Design review of a minibinder against a Mesorhizobium DnaA C-terminal domain-containing protein

The starting design was a 91-residue minibinder with three helices, and it had no well-defined position on the target. That target was a chromosomal replication initiator DnaA C-terminal domain-containing protein from an unclassified Mesorhizobium, and the sequence used may be just one domain of it. All structures and binding outcomes described here were computed, and none was measured.

Target sequence: MHFRPPPFDRYPGIPMARRTMARDLIERVAAWHFLTVTHLAGSSKRDRVIEARYDAISAVYLNCRIGGRTMTLAEIGRLFGGRDHSTIWAALKKRGLR

Starting design: MSEKAEPSKSVKKIVKKVKKKVEKIIKNPSSKGDPEDKIDDLIEELAKEIRGLPFPNQREKWEDIRIVMKEVEKIINGEFEEEDDEDDDDD

The two are predicted to dock like this:
């Protein structure tokens, strides 16, 4: 049974303001899937890693802002091992967010 | 008190076991198989063990899981604790 990552949108910016909200969110999504940030930023093609990576990309897309604006897909890609914006777009499309 | 973030005794045992196994994989670089894949398999078994543990509530569960995964990440990245800093044999 798969858990949706519903808790991740609850408090995206609270007390985490001292550090980047996006990296903390990615860490939380990784832990939710029993993975590390290294797994999400890495090149693993295992289904459970890909699923977690797409969940983390989606969480950042939905919840994270820079200077009051949403992050660009290129900015998100930098958090995931330097992935290109088209790769981020594909992940979001698979999640129905694009 | 809740900020102490000390993992439960059962979680500490699991982390210690995982740490030993990861170190063994790193120190014995077999030509067979990608070490990253072996570590990923090990983490999947860790996940099964943790899912089988009783936790008093979801917050403590996820705090312990976060601690475990941060320790695993340190090991994977070669960031060892100071108590594991035995130095090479020619210190």
């Amino acid at each position: 049974m798969h858990f949706r990552p519903p808790p991740f949108d609850r408090y995206p910016g609270i007390p985490m303001a001292r550090r980047t909200m996006a990296r903390d969110l990615i860490e939380r999504v990784a832990a939710w899937h029993f993975l590390t940030v290294t797994h999400l930023a890495g090149s693993s093609k295992r289904d459970r890693v890909i699923e977690a990576r797409y969940d983390a990309i989606s969480a950042v897309y939905l919840n994270c802002r820079i200077g009051g604006r949403t992050m660009t897909l290129a900015e998100i890609g930098r958090l995931f091992g330097g992935r290109d914006h088209s790769t981020i777009w594909a992940a979001l499309k698979k999640r129905g967010l694009r | 008190m809740s900020e102490k973030a000390e993992p439960s005794k059962s979680v500490k045992k699991i982390v210690k076991k995982v740490k030993k196994k990861v170190e063994k994989i790193i120190k014995n670089p077999s030509s067979k198989g990608d070490p990253e894949d072996k570590i990923d398999d090990l983490i999947e078994e860790l996940a099964k063990e943790i899912r089988g543990l009783p936790f008093p509530n979801q917050r403590e569960k996820w705090e312990d899981i976060r601690i475990v995964m941060k320790e695993v990440e340190k090991i994977i990245n070669g960031e060892f604790e100071e108590e594991d800093d035995e130095d090479d044999d020619d210190d």

Mutations always refer to the binder, and each trial was built on and compared with the best design so far.

Trial 1. K70G/E73N changed two charged residues in helix 3, neither of which had assignable contacts. The pair was predicted to be neutral, and the starting design stayed in place. The binder still had no settled position, so little could be learned about either site.

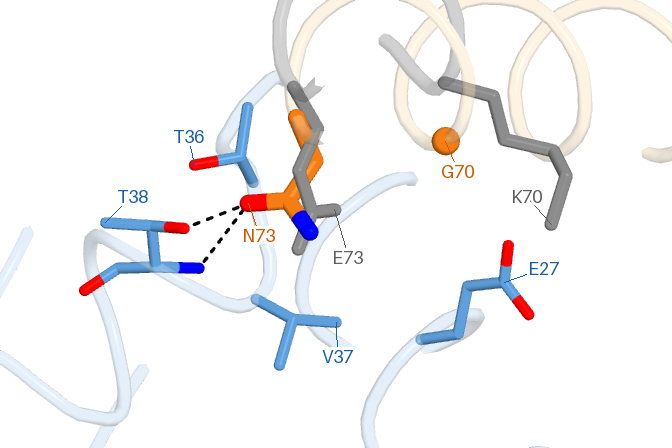
E73N and K70G near target E27, T36, V37 and T38, with old side chains in gray, new ones in orange and target residues in blue. Throughout, dashed lines are the polar contacts of just the one model drawn; some don't hold up in repeat predictions, and the text doesn't count them.

Trial 2. V18F/I65F put aromatic rings in helices 1 and 3, again where no contacts could be assigned. The result was superior by the score and became the best design so far. The binder now had a defined pose, with F65 against target A31, W32 and F34, while F18 made no consistent contact. A broad ring on this hydrophobic patch plausibly supplied an anchor, although the two mutations were not tested separately.

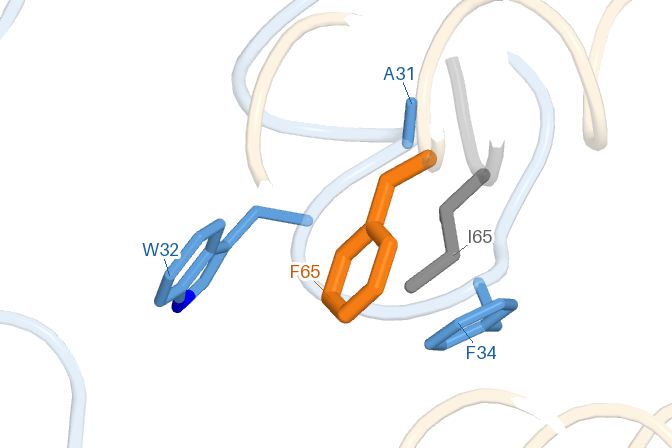
I65F with target A31, W32 and F34.

Trial 3. K21D/K61M/M69A altered one residue in helix 1 and two in helix 3. K21 had no regular partner, K61 lay against target W32, and M69 touched target A31, F34 and L35. The combination was predicted to be beneficial and was carried forward. A69 kept F34 and L35, while D21 and M61 had no lasting contacts. The binder shifted, so that its E36 paired with target R46 and its D40 and I43 met target R48. Salt bridges from binder E44 to target R48 and binder K70 to target E27 were lost. The smaller residue at 69 may have allowed this reseating, but no mutation could be credited alone.

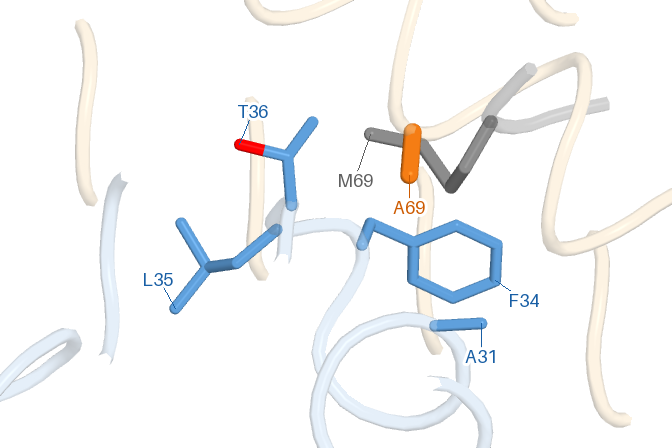
M69A beside target A31, F34, L35 and T36.

Trial 4. E23K/R51A reversed a helix 1 charge that had no stable partner and truncated R51 in helix 2. R51 had rested on target W32 and hydrogen-bonded to its backbone. This variant was far inferior by the score and was dropped. No reliable pose remained. Alanine can provide neither the reach nor the hydrogen bond of arginine, which was the likelier cause, though E23K may have contributed.

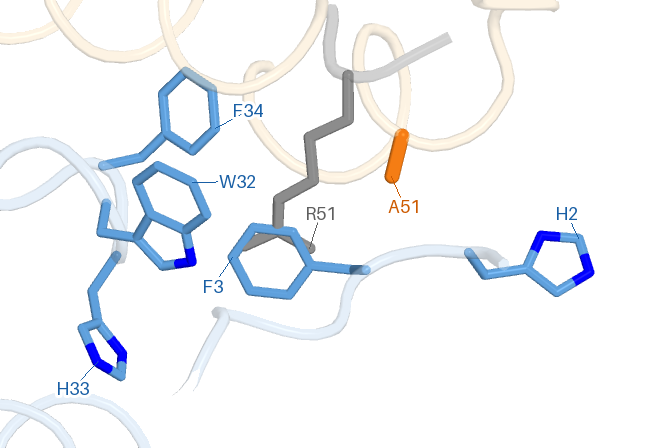
R51A with target H2, F3, W32, H33 and F34.

Trial 5. L46F/W62Q replaced a helix 2 leucine touching target F34 and a helix 3 tryptophan lying on target R28, A31 and W32. The change was predicted to be deleterious and was not kept. F46 still met F34, but Q62 only grazed target Y11, P12 and R28. Binder A69 traded target L35 for A31, and binder E73 left target H39. Losing the broad indole surface probably cost more than the new phenylalanine could return.

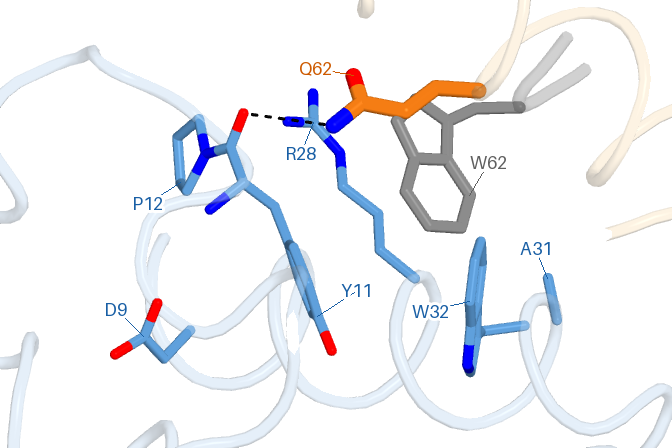
W62Q among target D9, Y11, P12, R28, A31 and W32.

Trial 6. Q58E/F65A changed two helix 3 residues: Q58, which brushed target D9, and F65, which covered target A31, W32 and F34. The score placed this design far below the best design so far, and it was discarded. The defined pose disappeared. Removing the ring probably emptied the hydrophobic contact, and a new acid near D9 may have added repulsion.

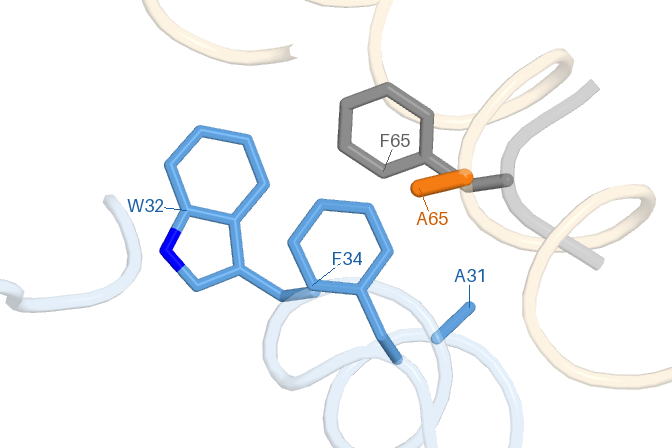
F65A facing target A31, W32 and F34.

Trial 7. I43A/E73N shortened a helix 2 residue touching target R48 and neutralized a helix 3 residue touching target T36 and H39. The design proved superior by the score and was adopted. A43 still reached R48, and N73 kept both neighbors while adding a hydrogen bond to H39. Binder R66 lost its packing against target E27. The new bond may have helped, though I43A could share the credit. E73N had also been part of the neutral trial 1, before the binder had a defined pose.

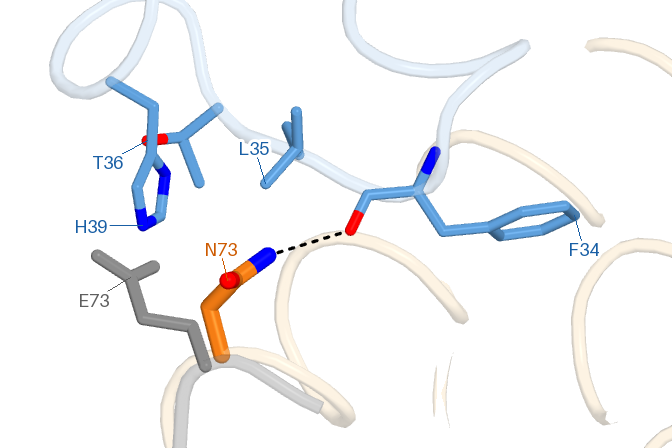
E73N next to target F34, L35, T36 and H39.

Trial 8. R59E/W62A changed helix 3 at R59, which had no persistent contact, and at W62. The tryptophan by now touched target Y11, P12, R28, A31 and W32 and hydrogen-bonded to the P12 backbone. The mutations were predicted to be strongly deleterious and were rejected. The binder no longer settled on the target, most likely because a methyl group could not bridge the target's N-terminal loop and helix as the indole had.

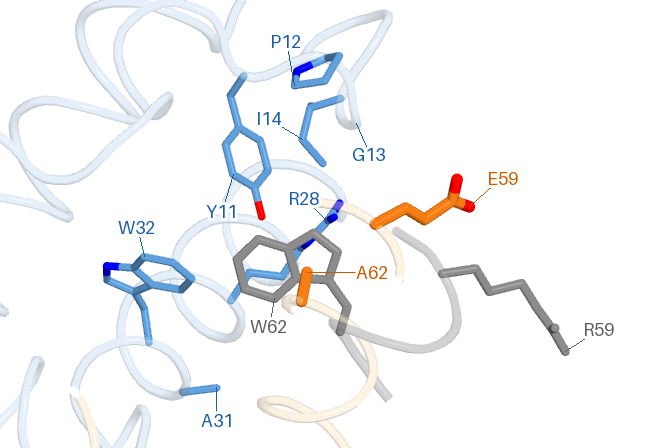
W62A and R59E with target Y11, P12, G13, I14, R28, A31 and W32.

Trial 9. E36M/A47R/W62L replaced the same tryptophan and two helix 2 residues. E36 had formed a salt bridge with target R46, and A47 had sat against target F34. The variant came out far inferior by the score and was set aside. M36 lost its partner, R47 touched F34 but brought positive charge up to target R48, and L62 retained only R28, A31 and W32. In the shifted pose, binder D40 lost its bridges to both target arginines, and binder A43 left R48, although binder M61 gained target W32. Poorer charge matching and a smaller anchor probably both counted.

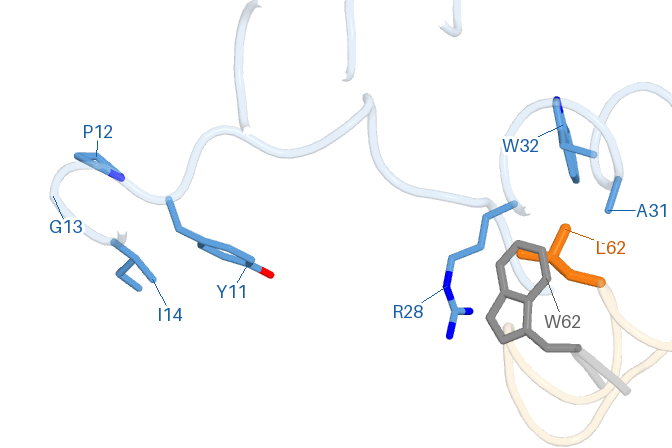
W62L with target Y11, P12, G13, I14, R28, A31 and W32.

Trial 10. E49I made a helix 2 position hydrophobic where the glutamate had no regular target contact. It was predicted to be deleterious and was not retained. I49 made no lasting contact either. Elsewhere, binder N73 lost target H39, including the hydrogen bond, while binder M61, W62 and A69 gained target W32, P7 and A31, respectively. The effect appeared indirect, and the contacts did not clearly explain it.

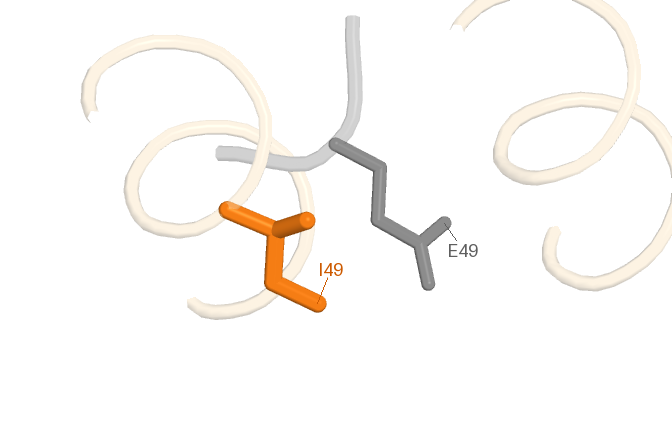
E49I, with no target residue near enough to be drawn.

Trial 11. E44W/L46V changed two helix 2 residues, one grazing target R48 and the other resting on target F34. By the score this was far inferior, and the best design so far stood. No pose could be assigned. Tryptophan removed an acid near R48 and added bulk, while the short, branched valine may have suited the helix poorly or fallen short of F34. Either could have been responsible.

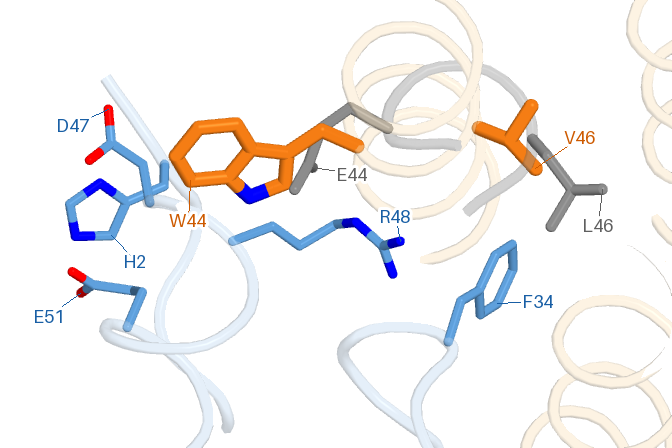
E44W and L46V near target H2, F34, D47, R48 and E51.

Trial 12. R51Y/V68W introduced aromatics at R51 in helix 2, the partner of target W32, and at V68 in helix 3, which touched target F34. A strongly deleterious effect was predicted, and neither mutation was kept. The binder's placement became uncertain. Tyrosine probably could not reproduce arginine's backbone hydrogen bond, and tryptophan may have crowded F34.

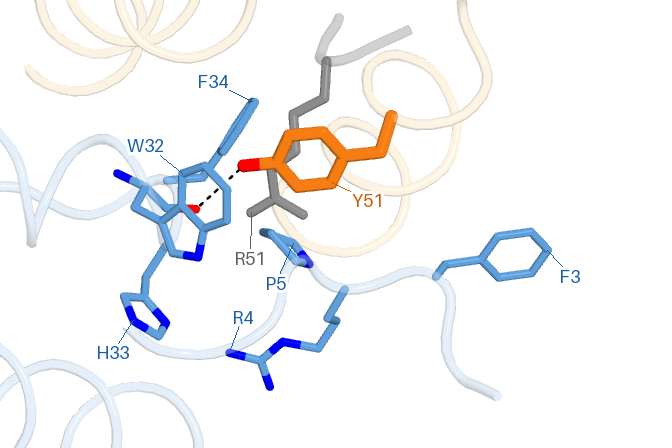
R51Y with target F3, R4, P5, W32, H33 and F34.

Trial 13. D37E/A47L enlarged two helix 2 residues, the aspartate paired with target R46 and the alanine against target F34. The result was far inferior by the score and went no further. L47 touched target H33 and F34, but the binder shifted and E37 had no salt bridge. Binder A43 lost target R48 and binder N73 lost its bond to target H39, while binder M61 and A69 gained target W32 and A31. Together with trial 9, this suggested that larger residues at 47 displace helix 2, though neither was tested alone.

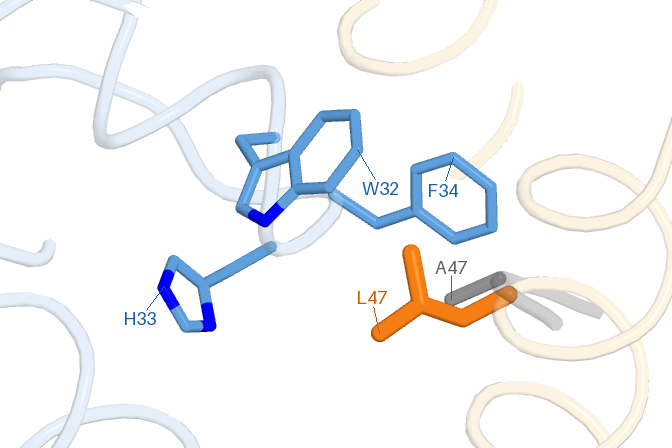
A47L against target W32, H33 and F34.

Trial 14. W62Y/F65M made conservative swaps in helix 3. W62 had spanned target Y11, P12, R28, A31 and W32, and F65 had covered target A31, W32 and F34. The pair was predicted to be highly deleterious and was discarded. No dependable pose survived, suggesting that this surface needed the shape of the original rings as well as their hydrophobicity.

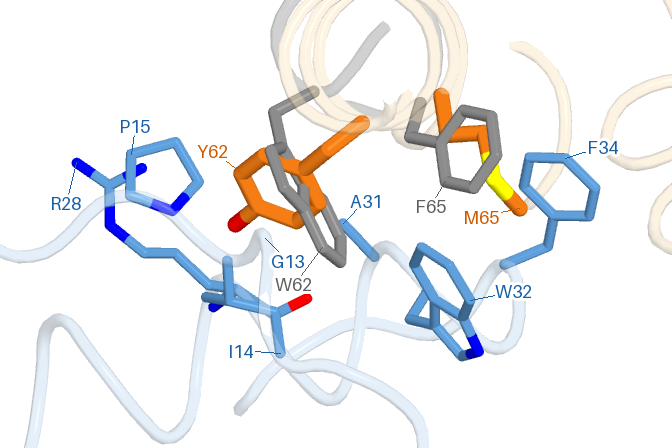
W62Y and F65M with target G13, I14, P15, R28, A31, W32 and F34.

Trial 15. D40L/R51M/R66F made three charged residues hydrophobic. In helix 2, D40 had bridged target R46 and R48, and R51 had engaged target W32. In helix 3, R66 had paired with target D24 and E27 while lying near the like charge of R28. The design was far inferior by the score and was rejected. It had no defined pose, probably because the replacements could form none of those salt bridges or hydrogen bonds.

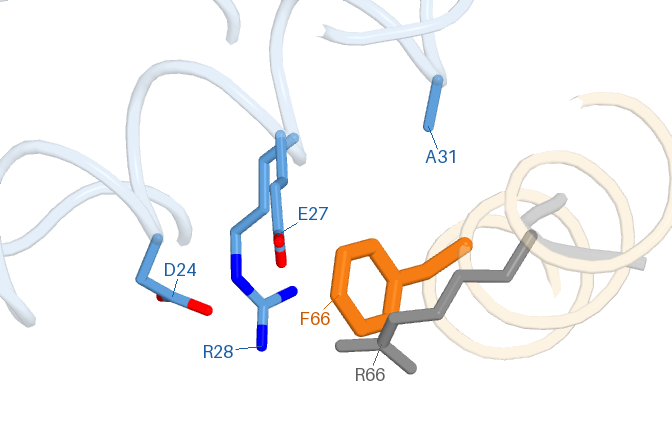
R66F near target D24, E27, R28 and A31.

Trial 16. G33N/L46K changed a loop glycine with no consistent contact and the helix 2 leucine on target F34. The mutations were predicted to be beneficial and were carried forward. N33 found no regular partner, and K46 still lay on F34, presumably through its long aliphatic stem. As the pose shifted, binder F18 reached F34, binder A47 met target H33, and binder R51 hydrogen-bonded to H33. Binder A43, W62 and F65 lost target R48, W32 and F34, respectively. A better fit around H33 and F34 may explain the gain, but neither mutation was isolated.

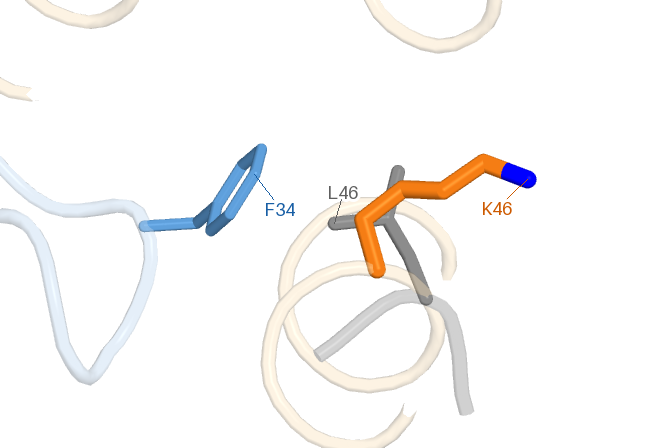
L46K beside target F34.

Trial 17. V15L lengthened a helix 1 side chain that had only skimmed target F34. It was superior by the score and became the best design so far. L15 packed against F34, while binder M61 lost contact with target W32. The gain belonged to this single mutation, probably because the extra carbon closed a gap beside the ring.

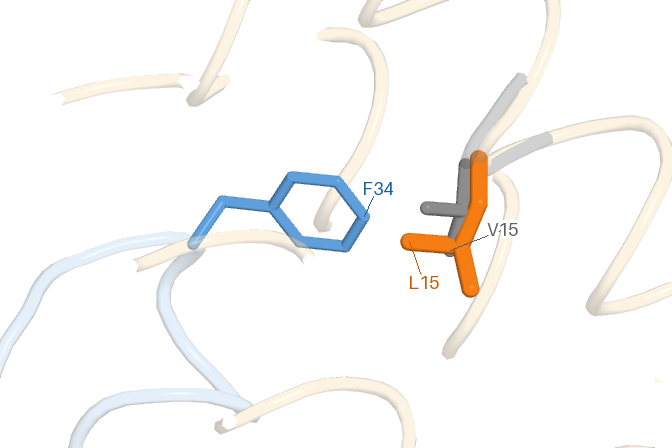
V15L beside target F34.

The best design overall came from trial 17 and carried V15L/V18F/K21D/G33N/I43A/L46K/K61M/I65F/M69A/E73N. It was far superior to the start by the score, and its interface was predicted with confidence.

Final design: MSEKAEPSKSVKKILKKFKKDVEKIIKNPSSKNDPEDKIDDLAEEKAKEIRGLPFPNQREMWEDFRIVAKEVNKIINGEFEEEDDEDDDDD

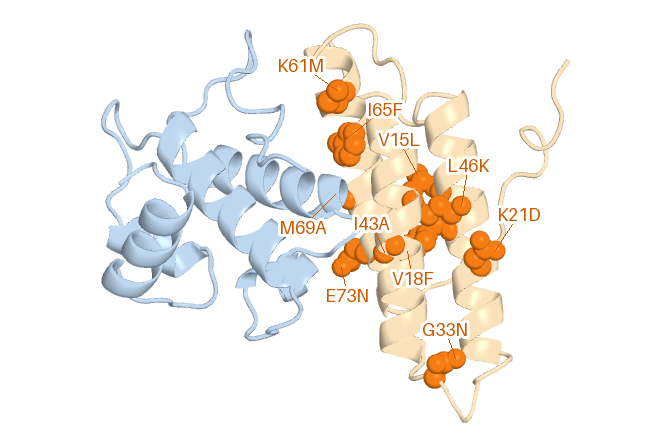
The final complex, with the target in pale blue, the binder in pale orange and side chains that differ from the start as orange spheres.

The predictions favored enclosing target F34 with nonpolar surface from all three helices, supplied by binder L15, F18, the stem of K46, A47, I50, V68 and V72. They also favored two large aromatics in helix 3. In the final model, binder W62 touched target F8, Y11, I14, D24, L25 and R28, and binder F65 touched target F8, R28, A31 and W32. Nearby, binder Q58, R59 and M61 engaged the target's N-terminal loop, while binder N73 and I76 met target T36, with I76 also reaching H39.

The favored polar contacts were acids at binder 36, 37 and 40 facing target R46, with D40 also bridging R48, and an arginine at binder 51 bonding to target H33 and the W32 backbone. The predictions argued against replacing binder R51, W62 or F65, enlarging A47 or V68, altering the helix 2 acids, or bringing positive charge toward target R48. Most of those warnings came from combined mutations, so they are less certain for any one position than the predicted benefit of leucine at 15 or cost of isoleucine at 49.